# Mutating an antibody Fv against a NIPSNAP protein

The target is a NIPSNAP protein from Alphaproteobacteria: MSGYVYLAHLSIPRDMEDAFNALYDSGYVPNLLQVPGVRACRRFKLEWSDSEMPEYLAFYEVDSPDVPKSAAWKEASVRCGWAEKIRPHLTTRRHGLFRELSQAESEAASAIPPGT

The starting Fv, with VH and VL each numbered sequentially: VH: EVQLVESGAEVKKPGASVKVSCKASGYTFTDSAYHWVRQAPGQRLEWMGWIIVTDGSTKYSQKFQDRVTITRDTSASTAYMELSSLRSEDTAIYYCARIADADDDDDFGSYLDSNPYWGQGTLVTVSS VL: QSALTQPASVSGSPGQSITISCTGTSSDVKILNFVSWFQQHPGKAPKLMLYDGSKRPSGVSSRFSGSKSGNTASLTISGLQAEDEADYYCSSYTPSSAYVFGGGTKLTVL

Predicted structure:
């Protein structure tokens, strides 16, 4: 069964990092973990990259592509004051939803059909 | 359905204080931030401050920070704005509102119903 | 000093399109990243028309659209109608987490 992951890649000025991480961990993530269809969240800080890359990654395991679009997600996302305290300071925001490829799906996707 | 109902109009003398209440009916009082915005007759909207209901933290406009206090009572689903040392130029309609919607899925283009809710406004008149 | 500057007035005829600008300070284009637009008729509370620069809440006509270019956010109203005559405010969070409204624009429909 394929899973889905929702990624948020974020950058914020250095002087806001402590507030950003504190609110993310104490408010934003706990609230989103209560949304139906959100199974887990893990957060990461960039250690290195070979090109420009946002420094912070939030990784959500979700049941379907519609979970981040849901009313429950929307309501949970505003509860901690993210829009007021953190969002105005963000310098980069990139989001994406990804479907996990199974071994069979990966092999099928890389197989180019012969000329019909 | 969420409604914001403000307390009734008030007449005050210069130097007094006023405390306007904003009661949320419905289920969302603990789910959002609440803003206070005023508008003097014929004038622009002026933001006064916000409160985060869940932790009681506030931010005030630099213009009002020495005179405004915003609080909440979660058990009554009510936010309060108190403005002290009133002057005639404080005569205005005072609104409570859920103004800003958190947008955390720009790349998906989600268009959830995010209509902010405004109270009906409280006229505060300051006259000698 | 408002961090958001709007023209004091604009006018248009029924059926035309008009654009209302909202300009940030020259040094802070981030204030325009999450602009909201409010419509206010006389004696009424403001109504949200657009958020995040261009997103429409449920129940707002597709005649209202938003865009951003450089240090200017714009509200465009197409197919102008008499009921569109109102005051329009842009607004946003500041980098200090305060909130700000522009000075407002009176739209007259001629």
């Amino acid at each position: 069964m394929s899973g889905y992951v929702y990624l948020a890649h974020l950058s914020i000025p250095r002087d806001m990092e402590d507030a950003f991480n504190a609110l993310y961990d104490s408010g934003y993530v706990p609230n989103l973990l209560q949304v139906p269809g959100v199974r887990a969240c893990r957060r990461f800080k960039l250690e290195w990259s070979d090109s420009e890359m946002p420094e912070y990654l939030a990784f959500y395991e979700v049941d379907s592509p519609d979970v981040p679009k849901s009313a429950a997600w929307k309501e949970a996302s505003v509860r901690c004051g993210w829009a007021e305290k953190i969002r105005p300071h963000l310098t980069t925001r990139r989001h994406g939803l990804f479907r996990e490829l199974s071994q069979a799906e990966s092999e099928a996707a890389s197989a180019i059909p012969p000329g019909t | 359905e969420v409604q914001l109902v403000e307390s009734g109009a008030e007449v005050k003398k210069p130097g007094a204080s006023v405390k306007v209440s904003c009661k949320a009916s419905g289920y969302t009082f603990t789910d959002s931030a609440y803003h206070w915005v005023r508008q003097a007759p014929g004038q622009r909207l002026e933001w006064m401050g916000w409160i985060i209901v869940t932790d009681g933290s506030t931010k005030y406009s630099q213009k009002f920070q020495d005179r405004v206090t915003i609080t909440r009572d979660t058990s009554a689903s009510t936010a309060y704005m108190e403005l002290s040392s009133l002057r005639s130029e404080d005569t205005a309609i005072y609104y409570c509102a859920r103004i800003a919607d958190a947008d955390d899925d720009d790349d998906f283009g989600s268009y959830l119903d995010s209509n902010p809710y405004w109270g009906q406004g409280t006229l505060v008149t300051v006259s000698s | 000093q408002s961090a958001l500057t709007q023209p004091a007035s604009v006018s248009g005829s029924p059926g035309q399109s008009i654009t209302i600008s909202c300009t940030g300070t020259s040094s802070d284009v981030k204030i325009l990243n999450f602009v909201s637009w409010f419509q206010q008729h006389p004696g009424k509370a403001p109504k949200l028309m657009l958020y995040d620069g261009s997103k429409r809440p449920s129940g707002v006509s597709s005649r209202f659209s938003g865009s951003k270019s450089g240090n200017t956010a714009s509200l465009t109203i197409s197919g102008l109608q008499a009921e569109d005559e109102a005051d329009y405010y842009c607004s946003s969070y500041t980098p200090s987490s305060a909130y700000v409204f522009g000075g407002g624009t009176k739209l007259t429909v001629l």

All structures and binding changes here are computational predictions, not measurements.

## 1. VH T54V and VL P95S

The first mutant combines VH T54V in CDR-H2 with VL P95S in CDR-L3, and the predicted effect is positive. Valine resembles threonine in shape but has no hydroxyl, so it stays against target R79 while losing a hydrogen bond to that residue's backbone. VL S95 only grazes target H89, to which the proline's backbone was hydrogen-bonded. These losses do not explain the gain, and neither mutation can be credited alone. Both enter the working design.

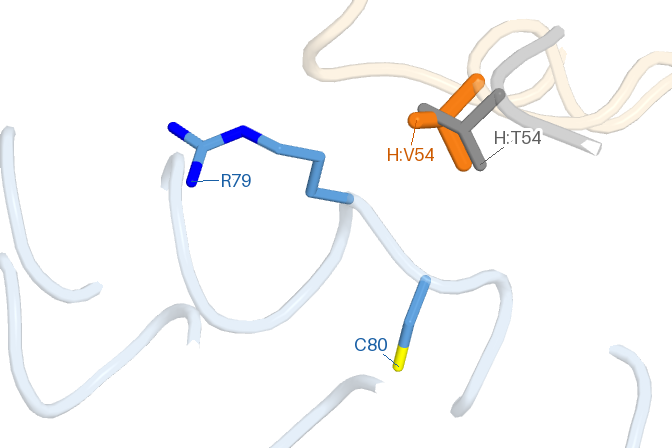
VH T54V near target R79 and C80, with the old side chain gray, the new one orange and target residues blue. Each close-up shows one of several predicted models, with close polar atoms joined by dashes; only those that persist from model to model count as bonds in the text.

## 2. VH D55N and VL Y93E

Pairing VH D55N in CDR-H2 with VL Y93E in CDR-L3 has a strongly negative predicted effect. In the working design, VH D55 forms a salt bridge with target K85, while VL Y93 lies against target E84 and P88 and hydrogen-bonds to E84. The mutant cannot be placed reliably on the target. Charge is a plausible cause, since one mutation removes a lysine's acidic partner and the other puts an acid beside a glutamate. Neither is kept.

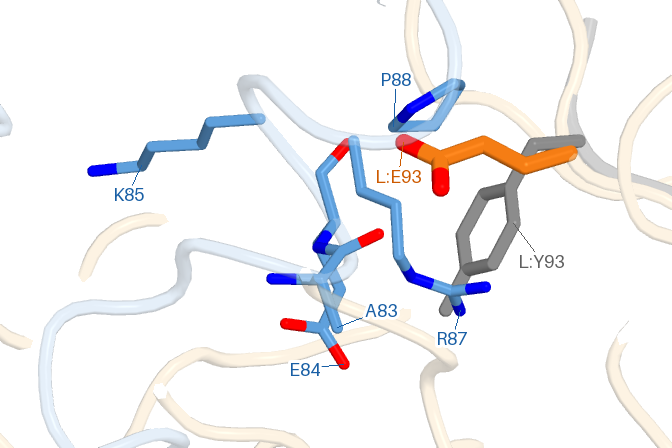
VL Y93E, overlaid on the working design's pose, near target E84, K85 and P88.

## 3. VH F108Y

For VH F108Y in CDR-H3, the predicted effect is neutral. Either ring rests against target K69, and the added hydroxyl finds no steady partner in this model. The working design retains VH F108.

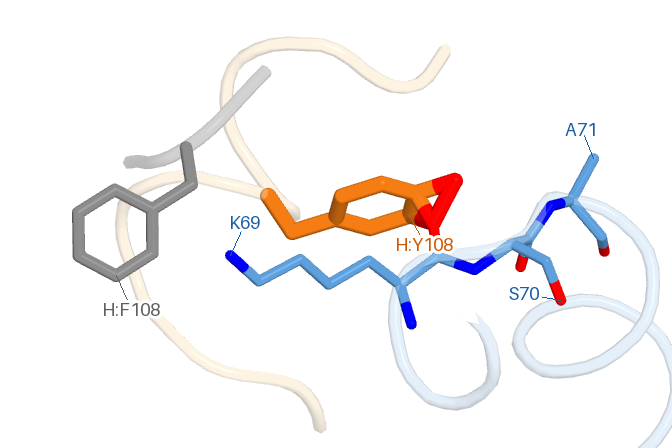
VH F108Y beside target K69, S70 and A71, with the earlier binder overlaid on the mutant's pose.

## 4. VL D52W and VL S97Q

VL D52W in CDR-L2 comes with VL S97Q in CDR-L3, and their predicted effect is sharply negative. Beforehand, VL D52 forms a salt bridge with target R93, and VL S97 hydrogen-bonds to target H89 and the backbone of E84. No trustworthy bound structure emerges for the mutant. Tryptophan cannot supply the charge, and glutamine may be too long to reproduce serine's bonds, so either could be responsible. Both are dropped.

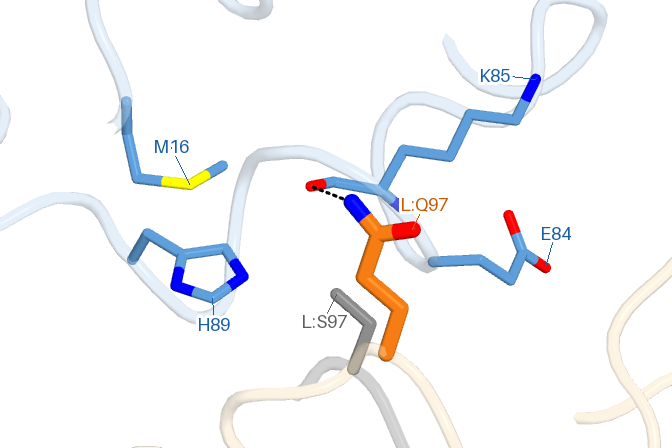
VL S97Q with target M16, E84, K85 and H89.

## 5. VH D31V

A positive predicted effect follows from VH D31V in CDR-H1. The aspartate forms a salt bridge with target R79 but also sits against the like-charged E75. Valine makes no lasting contact, yet new ones appear elsewhere: VH S32 meets target R79, VH V54 meets target C80, and VL K30 meets target H89. Removing the repulsion may let the interface settle, which would make this salt bridge worth giving up. VH V31 joins the working design.

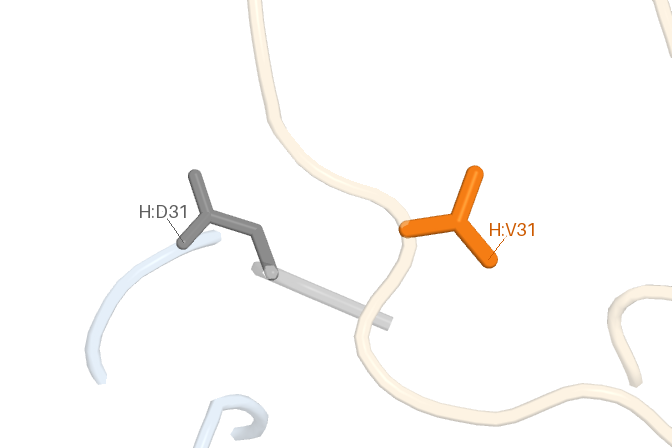
VH D31V, with the earlier binder overlaid on the mutant's pose and no target residue near enough to draw.

## 6. VH D104T and VH F108M

Two CDR-H3 mutations, VH D104T and VH F108M, together have an essentially neutral predicted effect. VH residue 104 switches its contact from target K74 to W73. Methionine keeps the phenylalanine's contact with target K69 but not the one with Y6. The loop seems to tolerate this rearrangement without profiting from it, and the working design is unchanged.

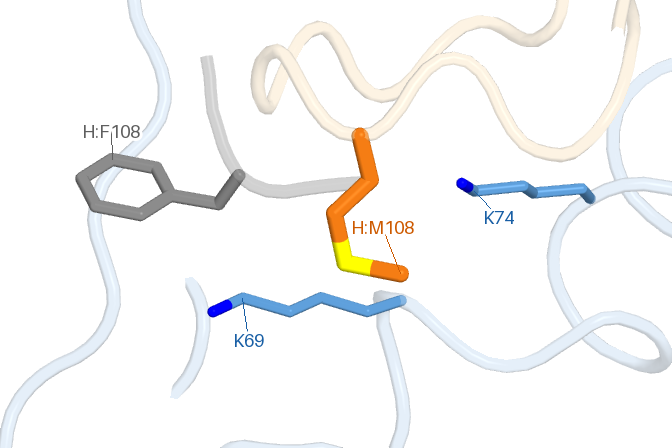
VH F108M near target K69 and K74, with the earlier binder overlaid on the mutant's pose.

## 7. VH L112I and VL N33F

With VH L112I in CDR-H3 and VL N33F in CDR-L1, the predicted effect is negative. Leucine touches target A71, whereas isoleucine, which branches nearer the backbone, holds no steady contact. VL N33 only brushes target P88 and L90, and the larger phenylalanine merely brushes L90. The uncompensated loss at A71 may matter, though the pair does not isolate it. Neither mutation carries forward.

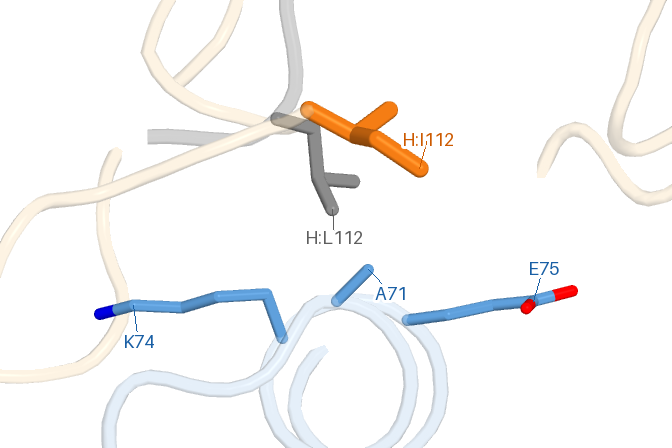
VH L112I with target A71, K74 and E75.

## 8. VH S57T

The predicted effect of VH S57T in CDR-H2 is negative. Serine hydrogen-bonds to target K85, while threonine only leans against it. VH W50 also loses its contact with target K85, and VH V54 with target C80. The extra methyl group probably disturbs a closely fitted loop, as even a conservative substitution can. VH S57 stays.

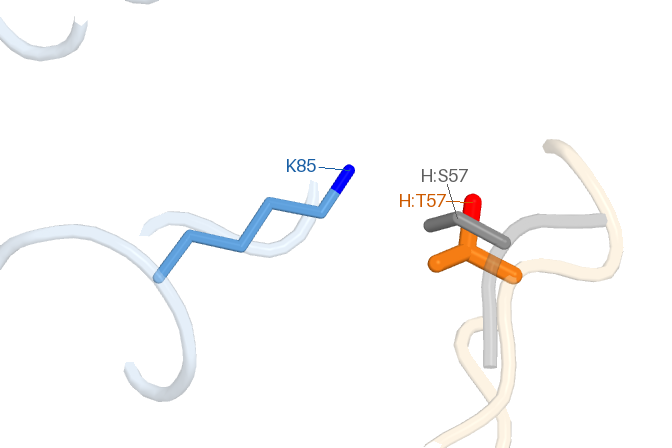
VH S57T beside target K85.

## 9. VH F29W

VH F29W in CDR-H1 comes out neutral in its predicted effect. The larger ring keeps the contact with target E75 and also reaches K74, but elsewhere VL Y93 loses its hydrogen bond to target E84. These changes may offset each other or may both be minor. The mutation is not adopted.

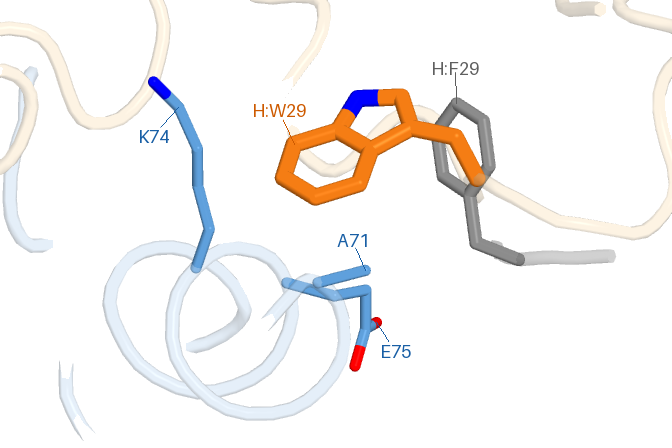
VH F29W near target A71, K74 and E75.

## 10. VL S97V

On its own, VL S97V in CDR-L3 has a large negative predicted effect. Valine has no hydroxyl to take over serine's hydrogen bonding with target H89 and the E84 backbone, and the mutant has no dependable modelled pose. Consistent with mutant 4, this suggests that the site needs a side chain that is both small and polar. The serine remains.

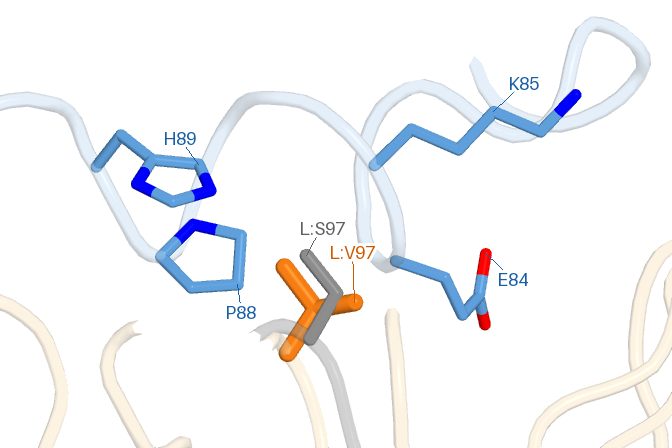
VL S97V with target E84, K85, P88 and H89.

## 11. VH D105S and VH F108Y

When VH D105S and VH F108Y are combined in CDR-H3, the predicted effect is positive. VH D105 has no stable partner, whereas serine hydrogen-bonds to the backbone of target P68 and nestles against P68 and W73. The tyrosine keeps target K69, exchanges Y6 for L97, and hydrogen-bonds to the backbone of P65. Nearby, VH D103 gains a hydrogen bond to target S77, and VH D104 meets target H95.

VH F108Y alone is neutral in mutant 3, on an earlier background, so the gain may depend on the serine or on the combination. Both mutations pass into the working design.

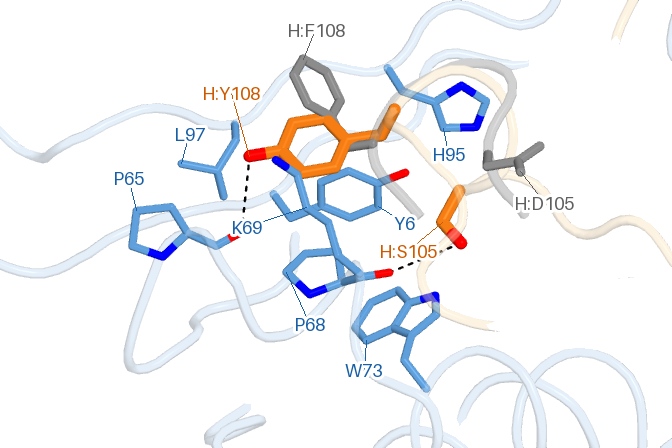
VH D105S and VH F108Y among target residues including P65, P68, K69, W73 and L97.

## 12. VH A33Y and VL F34Y

This mutant carries VH A33Y in CDR-H1 and VL F34Y in CDR-L1, with a strongly negative predicted effect. VH residue 33 still touches target E84. VL Y34 preserves contacts with target R87, P88 and R93 and adds a hydrogen bond to the L90 backbone, while VH Y108 loses its bond to target P65. The contacts hardly explain so large a drop, although crowding where tyrosine replaces alanine is possible. Both mutations are discarded.

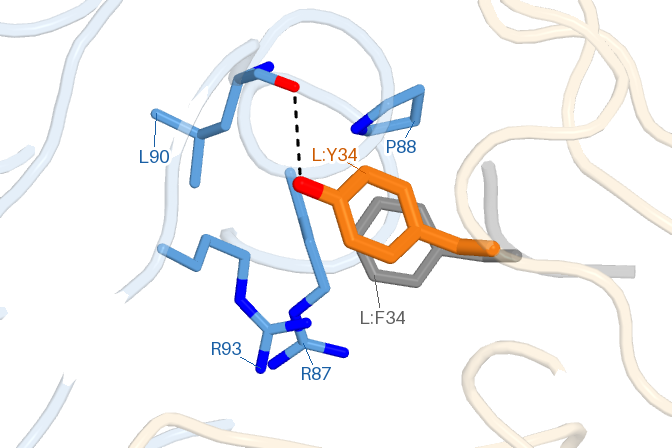
VL F34Y with target R87, P88, L90 and R93.

## 13. VH A33M and VH D103E

For VH A33M in CDR-H1 plus VH D103E in CDR-H3, the predicted effect is again heavily negative. In the working design, the alanine sits against target E84 and the aspartate hydrogen-bonds to target S77, but the mutant's placement is too uncertain to read. Both mutants that enlarge VH A33 fare badly, hinting at limited room, though each carries a second mutation. The working design stands.

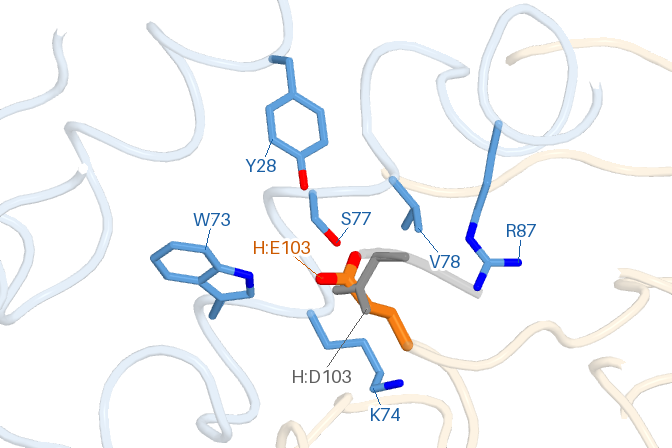
VH D103E, overlaid on the working design's pose, near target W73, K74, S77 and V78.

## 14. VL Y93I

VL Y93I in CDR-L3 has a roughly neutral predicted effect. Isoleucine keeps the contact with target P88 but gives up E84, which gains a hydrogen bond from VH H35. VH D107 loses its salt bridge with target R93, and VL F34 parts from target R87 and R93. Tyrosine thus appears replaceable by another hydrophobic residue, but the mutation is not retained.

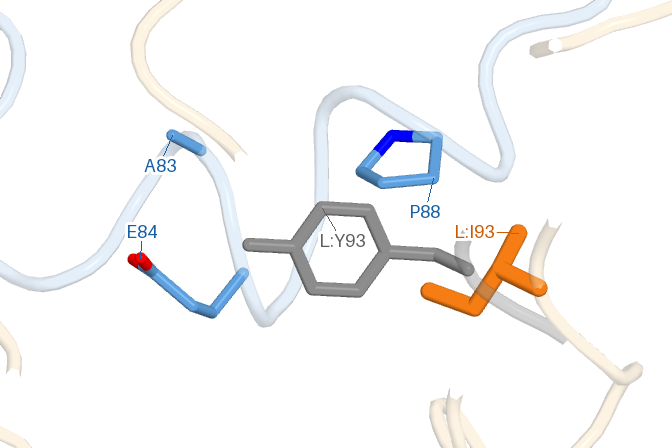
VL Y93I beside target A83, E84 and P88.

## The resulting design and the target's preferences

Mutant 11 is the best overall, carrying VH D31V, T54V, D105S and F108Y along with VL P95S. Its predicted binding is far better than that of the starting Fv, and its interface is modelled with moderate confidence.

Its sequence is: VH: EVQLVESGAEVKKPGASVKVSCKASGYTFTVSAYHWVRQAPGQRLEWMGWIIVVDGSTKYSQKFQDRVTITRDTSASTAYMELSSLRSEDTAIYYCARIADADDSDDYGSYLDSNPYWGQGTLVTVSS VL: QSALTQPASVSGSPGQSITISCTGTSSDVKILNFVSWFQQHPGKAPKLMLYDGSKRPSGVSSRFSGSKSGNTASLTISGLQAEDEADYYCSSYTSSSAYVFGGGTKLTVL

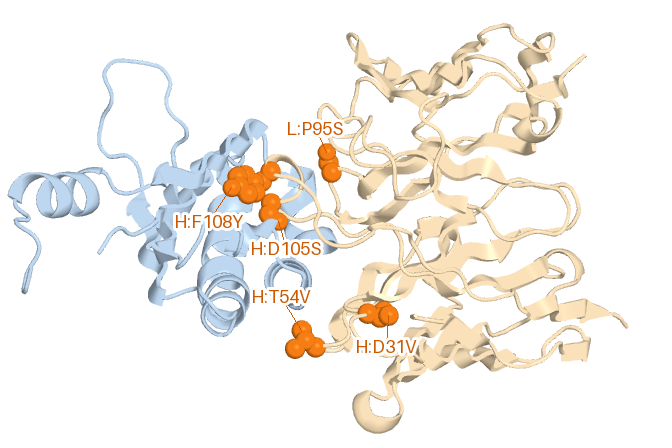
The final complex, with the target pale blue, the binder pale orange and side chains that differ from the start as orange spheres.

The predictions most clearly favor serine at VL 97, bonding to target H89 and the E84 backbone, and at VH 57, bonding to target K85. A single substitution is costly at either site. The best model also sets acids against the target's basic residues: VH D55 with K85, VH D106 with K74, VH D104 and D107 with R93, and VL D52 with R87. None of these is tested alone.

Hydrophobic and aromatic side chains supply much of the packing. VH W50, I52 and V54 cover target C80, G81, E84 and K85, VH L112 reaches target A71, and VL F34 and Y93 meet target P88, with isoleucine an acceptable substitute at VL 93. In CDR-H3, the predictions favor the hydroxyl-bearing pair VH S105 and Y108, which bond to the target's backbone.

They disfavor aspartate at VH 31, beside target E75, and branched replacements for VH S57 or VL S97. Less certainly, since the evidence comes from double mutants, they also argue against bulk at VH 33, an acid at VL 93, and removing the charge of VH D55 or VL D52.